Fitting a nanobody to a DUF5678 domain-containing protein

This site poses a problem of mixed chemistry. Aromatic and aliphatic side chains, which favor burial, lie beside acidic ones, which need water or a polar partner. A binder, here a nanobody, has to accommodate both.

Target sequence: MVLQTKTLEERINEDFLWLSKNTPKLQESFQERWVAVVDKKVVGVGDDAKQAYNKAKETCPDKEPLLDFIPKKELLVLIL

Starting nanobody: QVQLVESGGGLVRPGGSLRLSCAASGSISSFDFMGWYRQAPGKQRELVARIFSWGETTYADSVKGRFTISRDNAKNAVYLQMNSLKPEDTAVYYCNAFSGRPTRGDYWGQGTQVTVSS

In silico complex, binder last:
């Protein structure tokens, strides 16, 4: 079966789920930076959202990325 | 705490127009982006339109050419002009605002009902 092109909302939802599952790994490379995600891949990184977005549009001009800020990985504080 | 309040929803016939408004309790210039989502009964919430702090806009494929997102920083408001409405556009429409830092904030309004029906 030849699938229709995914809608923007379908692709964004899939990429959000991917981002959520992969946040610990993304923190290793991108903590405290903005990322732009297309098709379950980081295609832009920047110190602000615009930089990350612009990098993604250079690579994937026809697709709208998911943008988010990757927080610093926090140490687990044991509460005894 | 930022409050977002939607207005402008209602009942309209197919082919009609509505203009949704989202008023923010604080300055909207501090958000990285704002947007409109919608949720029909029994369906997942979906992105409709987004406007970035630098002025660019994006739209879901299903609404391109019919809907226009805009903002007015002086009024702390974001708008969704909806033209050529179809029954498939029937949903609760939610205003959303996102700030990645200094503290991550993902804010949502309570929603406004849009019903497109004969």
């Amino acid at each position: 079966m030849v699938l229709q092109t995914k809608t923007l909302e379908e692709r964004i939802n899939e990429d959000f789920l991917w981002l959520s599952k992969n946040t610990p790994k993304l923190q290793e490379s991108f903590q405290e930076r903005w990322v732009a995600v297309v098709d379950k891949k980081v295609v832009g990184v920047g110190d602000d959202a615009k930089q990350a977005y612009n990098k993604a549009k250079e690579t994937c001009p026809d697709k709208e990325p998911l943008l988010d800020f990757i927080p610093k990985k926090e140490l687990l504080v044991l509460i005894l | 705490q930022v409050q977002l309040v939607e207005s402008g929803g209602g009942l309209v016939r197919p082919g009609g127009s509505l203009r949704l408004s989202c008023a923010a309790s604080g300055s909207i210039s501090s958000f990285d982006f704002m947007g409109w989502y919608r949720q029909a009964p029994g369906k997942q919430r979906e992105l409709v339109a987004r406007i970035f702090s630098w002025g660019e806009t994006t739209y879901a494929d299903s609404v391109k050419g019919r809907f226009t997102i805009s903002r007015d920083n002086a009024k702390n408001a974001v708008y969704l002009q909806m033209n050529s409405l179809k029954p498939e556009d029937t949903a609760v429409y939610y205003c959303n605002a996102f700030s990645g830092r200094p503290t991550r904030g993902d804010y949502w309004g309570q929603g406004t009902q849009v019903t497109v029906s004969s």

All structures and outcomes here are computed predictions, untested by experiment. Numbering runs sequentially along each chain, not by an antibody scheme. Each round mutates the baseline, the best nanobody so far, usually in its binding loops, CDR1 to CDR3.

Problem 1. What do Asp32Phe and Phe33Tyr in CDR1 do together with Thr58Phe in CDR2?

Solution. Predicted binding falls sharply, and the model cannot place the nanobody reliably. Asp32 originally rests against target Trp34, Phe33 grazes target Leu67, and Thr58 meets target Glu64. The added bulk may not fit, but no single mutation can be blamed.

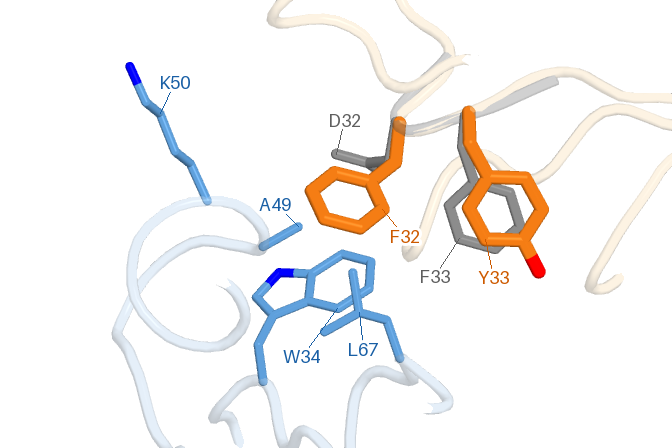
Asp32Phe and Phe33Tyr, overlaid on the baseline pose near target Trp34 and Leu67, with old side chains gray, new ones orange and target residues blue. Throughout, dashed lines are the polar contacts of just the one model drawn; the text counts only contacts that most of the models share.

Problem 2. How does Ser30Gly in CDR1 fare?

Solution. Predicted binding is essentially unchanged. Neither residue makes lasting contact with the target, so the hydroxyl seems dispensable. The baseline keeps serine.

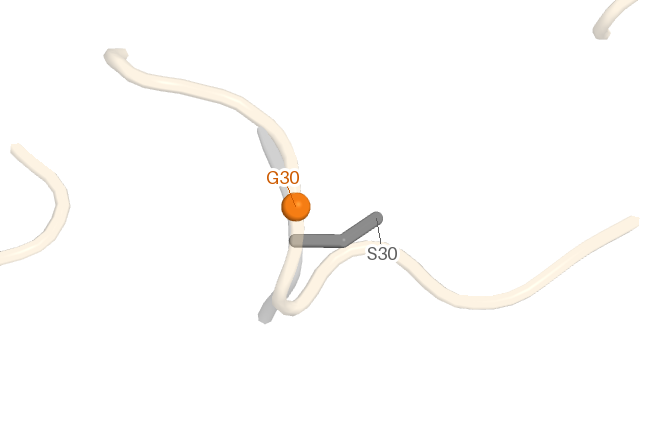
Ser30Gly, with no target residue near enough to draw.

Problem 3. What follows from Arg101Met in CDR3?

Solution. Predicted binding is greatly improved, and this becomes the baseline. Both side chains lie against target Phe69, so shedding a charge beside that nonpolar ring may help. Elsewhere, binder Asp32 reaches target Ala49, while framework Asp61 meets target Thr7 and hydrogen-bonds to the target's Leu8 backbone. Binder Arg50 loses its salt bridge to target Glu64.

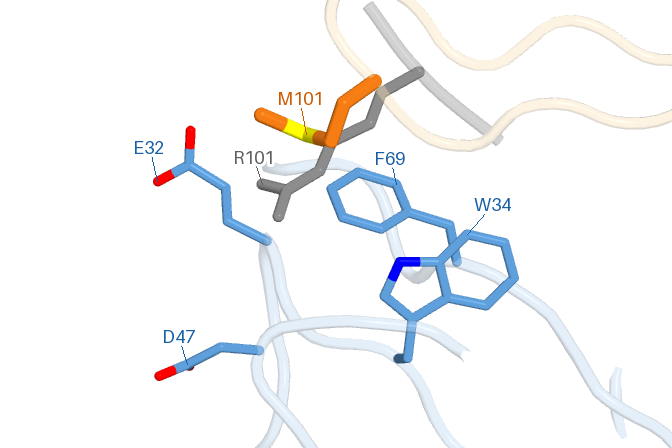
Arg101Met with target Glu32, Trp34, Asp47 and Phe69.

Problem 4. What happens with Thr58Ile in CDR2 plus Phe98Leu and Met101Val in CDR3?

Solution. Predicted binding is much reduced, with no dependable pose. Isoleucine cannot reproduce Thr58's hydrogen bond to target Glu64. Leucine offers less surface than Phe98, which spans target Trp34, Asp68 and Phe69, and valine shortens the side chain beside that last ring. Any of these could contribute.

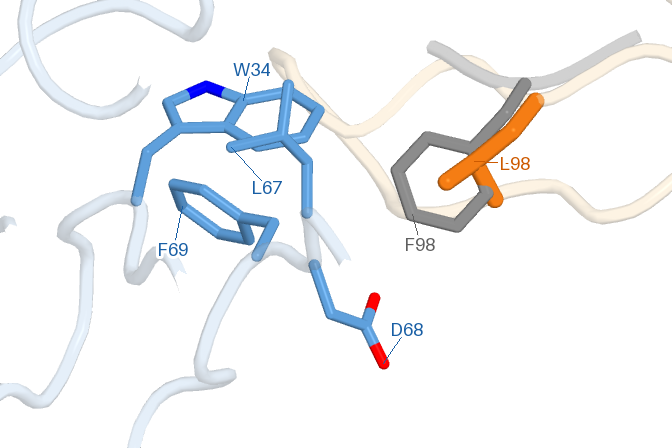
Phe98Leu with target Trp34, Leu67, Asp68 and Phe69.

Problem 5. How do Ser30Gly and Phe31Ile in CDR1 combine with Met101Gly?

Solution. Predicted binding improves, and all three are carried forward. Positions 30 and 31 make no persistent target contact before or after. Gly101 only brushes target Phe69, yet binder Arg50 regains its bridge to target Glu64. Methionine's packing therefore seems optional, though the credit cannot be divided.

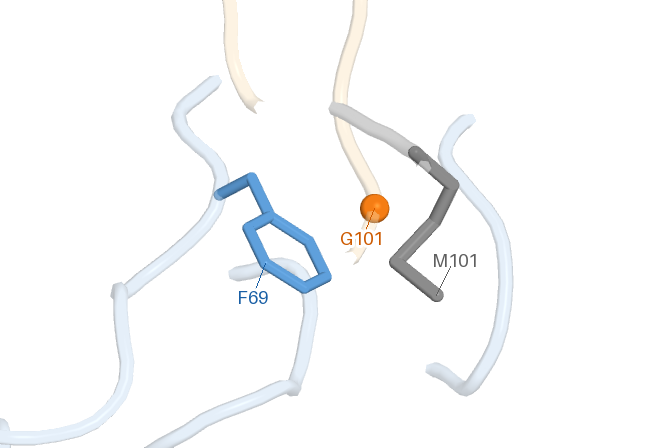
Met101Gly beside target Phe69.

Problem 6. What comes of Phe33Met, Tyr59Arg in CDR2, and Gly101Phe?

Solution. The trio improves predicted binding and becomes the baseline. Phe33 has been lying against target Trp34, whereas flexible Met33 settles against target Leu67, a plausible hydrophobic match. Position 59 still only skims target Leu8, and Phe101 has no lasting target contact. Met33 makes the clearest new interaction, but this round does not isolate it.

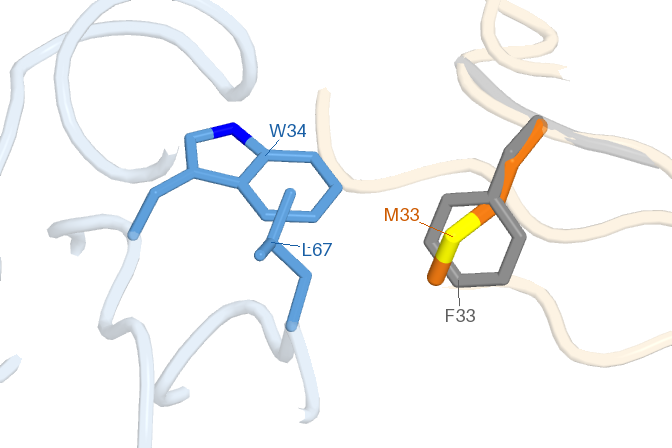
Phe33Met with target Trp34 and Leu67.

Problem 7. What is the effect of Arg59Leu?

Solution. Predicted binding stays about level, and arginine is retained. Both residues hardly reach target Leu8, suggesting that charge matters little here.

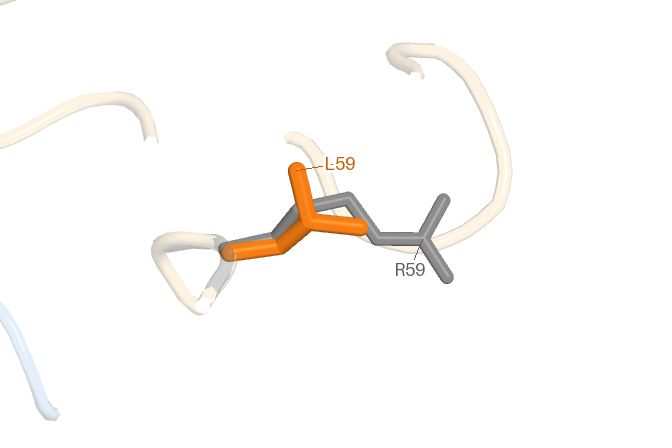
Arg59Leu, with no target residue within drawing range.

Problem 8. What does Met33Phe do?

Solution. It greatly reduces predicted binding and leaves the pose uncertain. A rigid ring may be unable to copy methionine's fit against target Leu67. Earlier baselines accommodate Phe33, so the preference probably depends on the accompanying mutations.

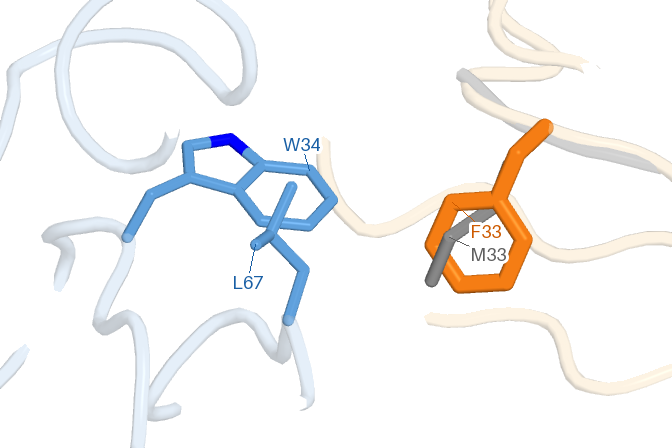
Met33Phe with target Trp34 and Leu67.

Problem 9. What results from Arg50Gln and Arg59His in CDR2 with Arg104Gly in CDR3?

Solution. Predicted binding drops steeply, and no trustworthy complex emerges. In the baseline, Arg50 pairs with target Glu64 and hydrogen-bonds to the target's Pro65 backbone. Arg104 pairs with target Asp68, bonds to the target's Phe69 backbone and leans on its Pro71. Losing these charge partners probably matters more than changing peripheral position 59.

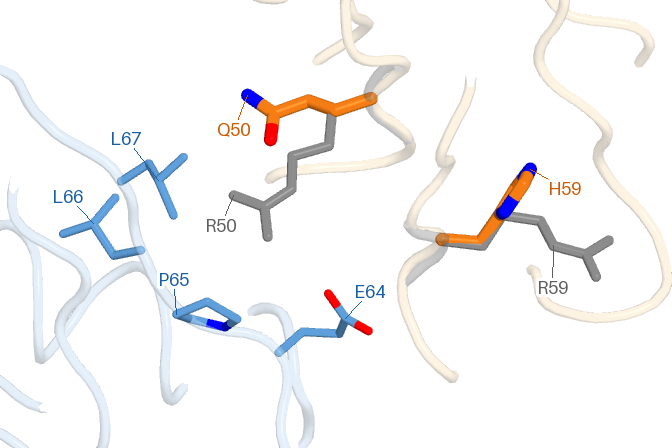
Arg50Gln and Arg59His, overlaid on the baseline pose near target Glu64 and Pro65.

Problem 10. How does the nanobody respond to Asp32Asn, Phe98Pro and Arg104Ser?

Solution. Predicted binding is far weaker, and the placement is unreliable. Asparagine neutralizes the residue beside target Trp34 and Ala49, proline replaces an aromatic ring while constraining the backbone, and serine cannot form a salt bridge with target Asp68. Their separate costs are unknown.

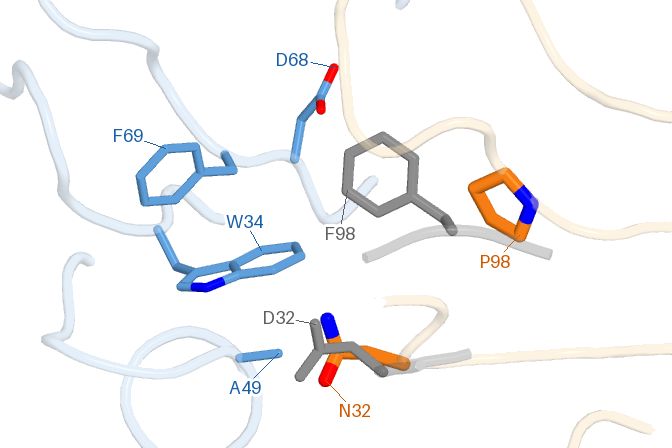
Asp32Asn and Phe98Pro with target Trp34, Ala49, Asp68 and Phe69.

Problem 11. What does Arg104His do alone?

Solution. A large reduction in predicted binding follows. Histidine touches target Phe69 but gives up the Asp68 salt bridge, the backbone hydrogen bond and the Pro71 contact. Binder Arg50 also loses its bridge to target Glu64. Shorter and mostly neutral, histidine apparently lacks the reach and charge this spot favors.

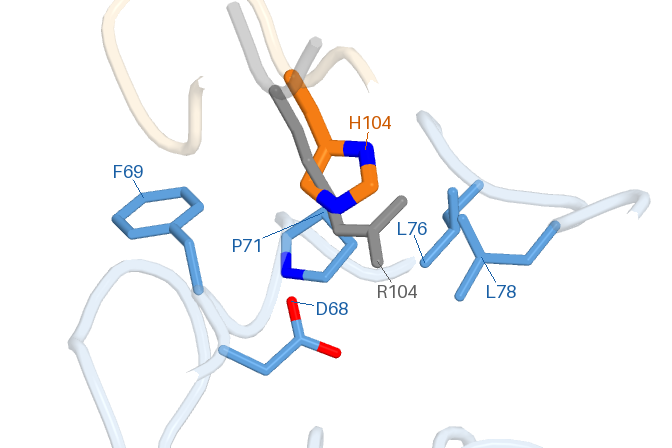
Arg104His with target Asp68, Phe69 and Pro71.

Problem 12. What happens with Gly100Lys in CDR3?

Solution. Predicted binding is strongly reduced. Glycine just grazes target Trp34 and Phe69, while lysine presses against Phe69. Binder Trp54 gains target Leu67, but binder Asp32, Arg50 and Asp61 lose interactions with target Ala49, Glu64 and Leu8, respectively. The new side chain may push the interface out of alignment.

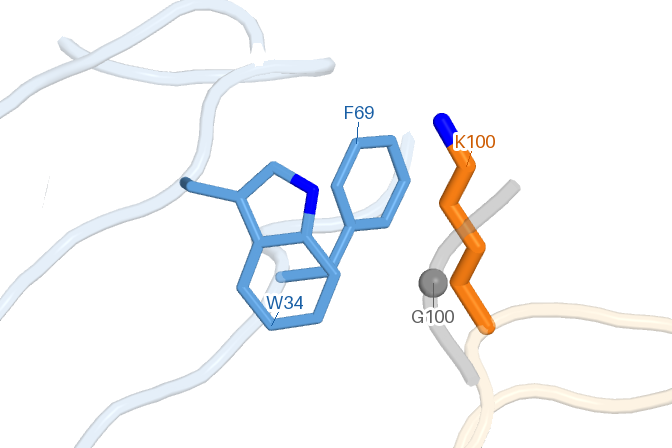
Gly100Lys with target Trp34 and Phe69.

Problem 13. How do Phe98Val, Gly100Ser and Arg104Leu fare within CDR3?

Solution. Together they cut predicted binding severely, leaving no credible pose. Valine offers less cover for target Trp34 and Phe69, serine restricts the loop, and leucine cannot pair with target Asp68. Given round 11, losing Arg104 might suffice.

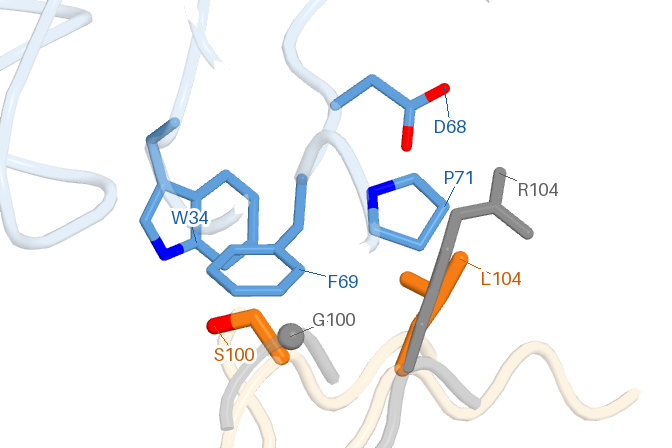
Arg104Leu and Gly100Ser, overlaid on the baseline pose near target Trp34, Asp68 and Phe69.

Problem 14. What about Met33Ile, Arg50Phe and Arg104Asn?

Solution. Predicted binding is greatly reduced, and the model finds no convincing arrangement. Target Glu64 and Asp68 lose their arginine partners, and branched isoleucine may fit target Leu67 differently. These effects cannot be separated.

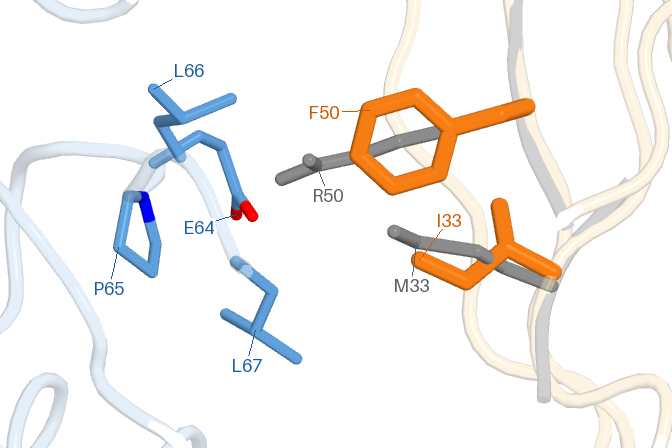
Arg50Phe and Met33Ile, overlaid on the baseline pose near target Glu64, Pro65 and Leu67.

Problem 15. What does Asp32Leu do by itself?

Solution. Predicted binding falls a long way, and the pose becomes doubtful. Asp32's neighbors, target Trp34 and Ala49, might seem to suit leucine, so the contacts do not explain this. Aspartate may help shape CDR1.

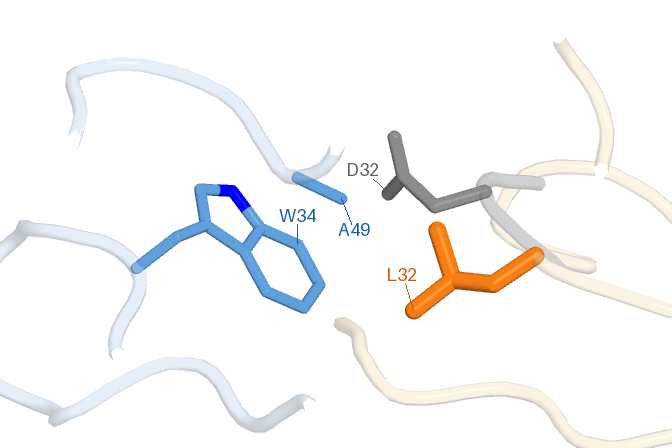
Asp32Leu with target Trp34 and Ala49.

Problem 16. What follows from Thr58Asn, Phe98Leu and Gly100Arg?

Solution. The combination markedly reduces predicted binding. Asn58 touches target Leu8 and Glu64 without threonine's hydrogen bond. Leu98 keeps target Trp34 but trades Asp68 and Phe69 for Leu67, and Arg100 only skims target Trp34 and Asp48. Binder Leu47 gains a contact, Asp32, Met33 and Glu46 lose some, and binder Asp106 approaches the like-charged target Asp68. The interface appears to shift unfavorably.

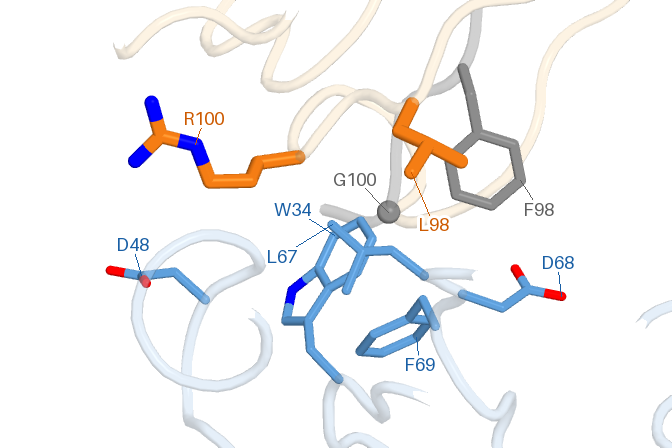
Phe98Leu and Gly100Arg with target Trp34, Asp48, Leu67, Asp68 and Phe69.

Problem 17. How does Gly100Tyr fare?

Solution. Predicted binding is far lower, with no reliable docking. An aromatic ring could in principle pair with target Trp34 or Phe69. Taken with the lysine result, however, this suggests that position 100 needs glycine's small size or backbone freedom.

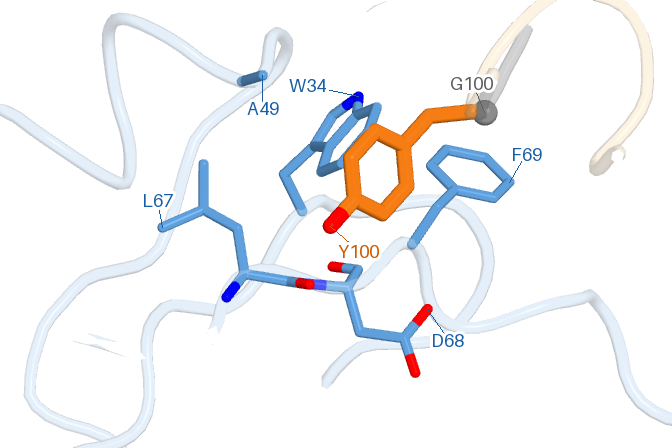
Gly100Tyr, overlaid on the baseline pose near target Trp34 and Phe69.

Problem 18. What do Arg50Gly and Phe52Arg in CDR2 do with Gly100Phe?

Solution. They reduce predicted binding heavily, and the pose is unresolved. Arg50's links to target Glu64 and Pro65 are removed, a charge replaces the ring against target Tyr53, and position 100 gains bulk. Each is a plausible cause.

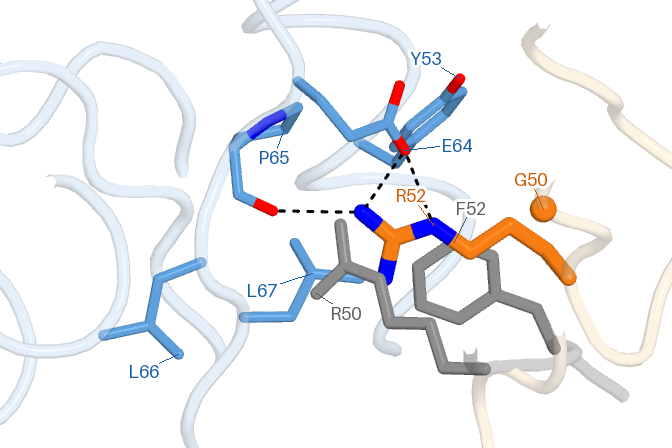
Phe52Arg and Arg50Gly with target Tyr53, Glu64 and Pro65.

Problem 19. What results from Met33Phe and Arg59Tyr with Pro102Gly in CDR3?

Solution. Predicted binding is much reduced, again without a secure pose. Arg59 hardly meets the target and Pro102 has no lasting contact, although proline may stiffen the loop. Met33Phe, which removes methionine from target Leu67, is costly alone in round 8 and could account for this.

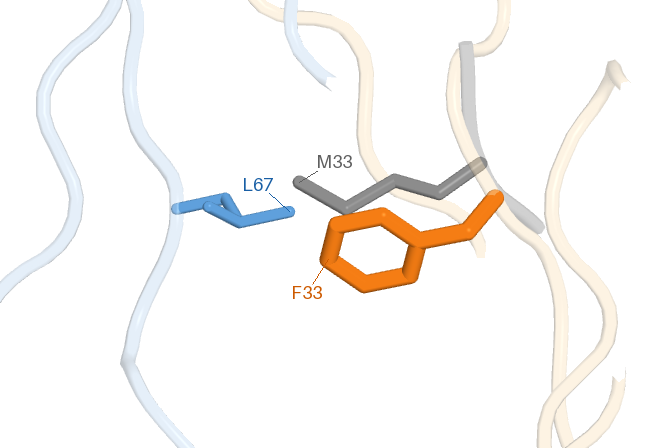
Met33Phe beside target Leu67.

The best design overall comes from round 6. It differs from the start by Ser30Gly, Phe31Ile, Phe33Met, Tyr59Arg and Arg101Phe, and has far better predicted binding with a confidently modelled interface.

Final nanobody: QVQLVESGGGLVRPGGSLRLSCAASGSISGIDMMGWYRQAPGKQRELVARIFSWGETTRADSVKGRFTISRDNAKNAVYLQMNSLKPEDTAVYYCNAFSGFPTRGDYWGQGTQVTVSS

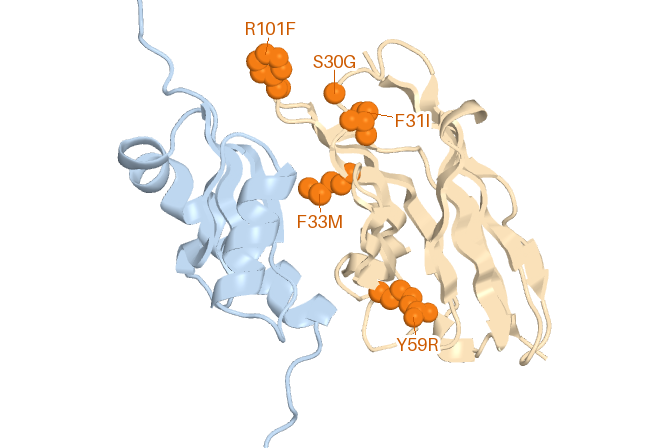
The final complex, with the target pale blue, the binder pale orange and side chains that differ from the start as orange spheres.

The predictions favor a binder that covers the target's hydrophobic residues and pairs with the acids beside them. Single mutations support keeping Arg104 for target Asp68 and the Phe69 backbone, flexible Met33 for target Leu67, Asp32 beside target Trp34 and Ala49, and glycine at 100. Arg50 and the Thr58 hydroxyl at target Glu64, and aromatic Phe98 over target Trp34 and Phe69, also look valuable, though they are changed only in combinations.

Binder Phe52, Trp54 and Glu56 surround target Tyr53, while framework Gln44, Asp61 and Ser62 hydrogen-bond to the target helix running from Leu8 to Asn13. Binder positions 30 and 59 appear tolerant, and uncharged residues of quite different sizes are accommodated at 101. The predictions argue against arginine at 101, bulk at 100, leucine at 32, phenylalanine at 33 in this final setting, and giving up the salt bridge at 104.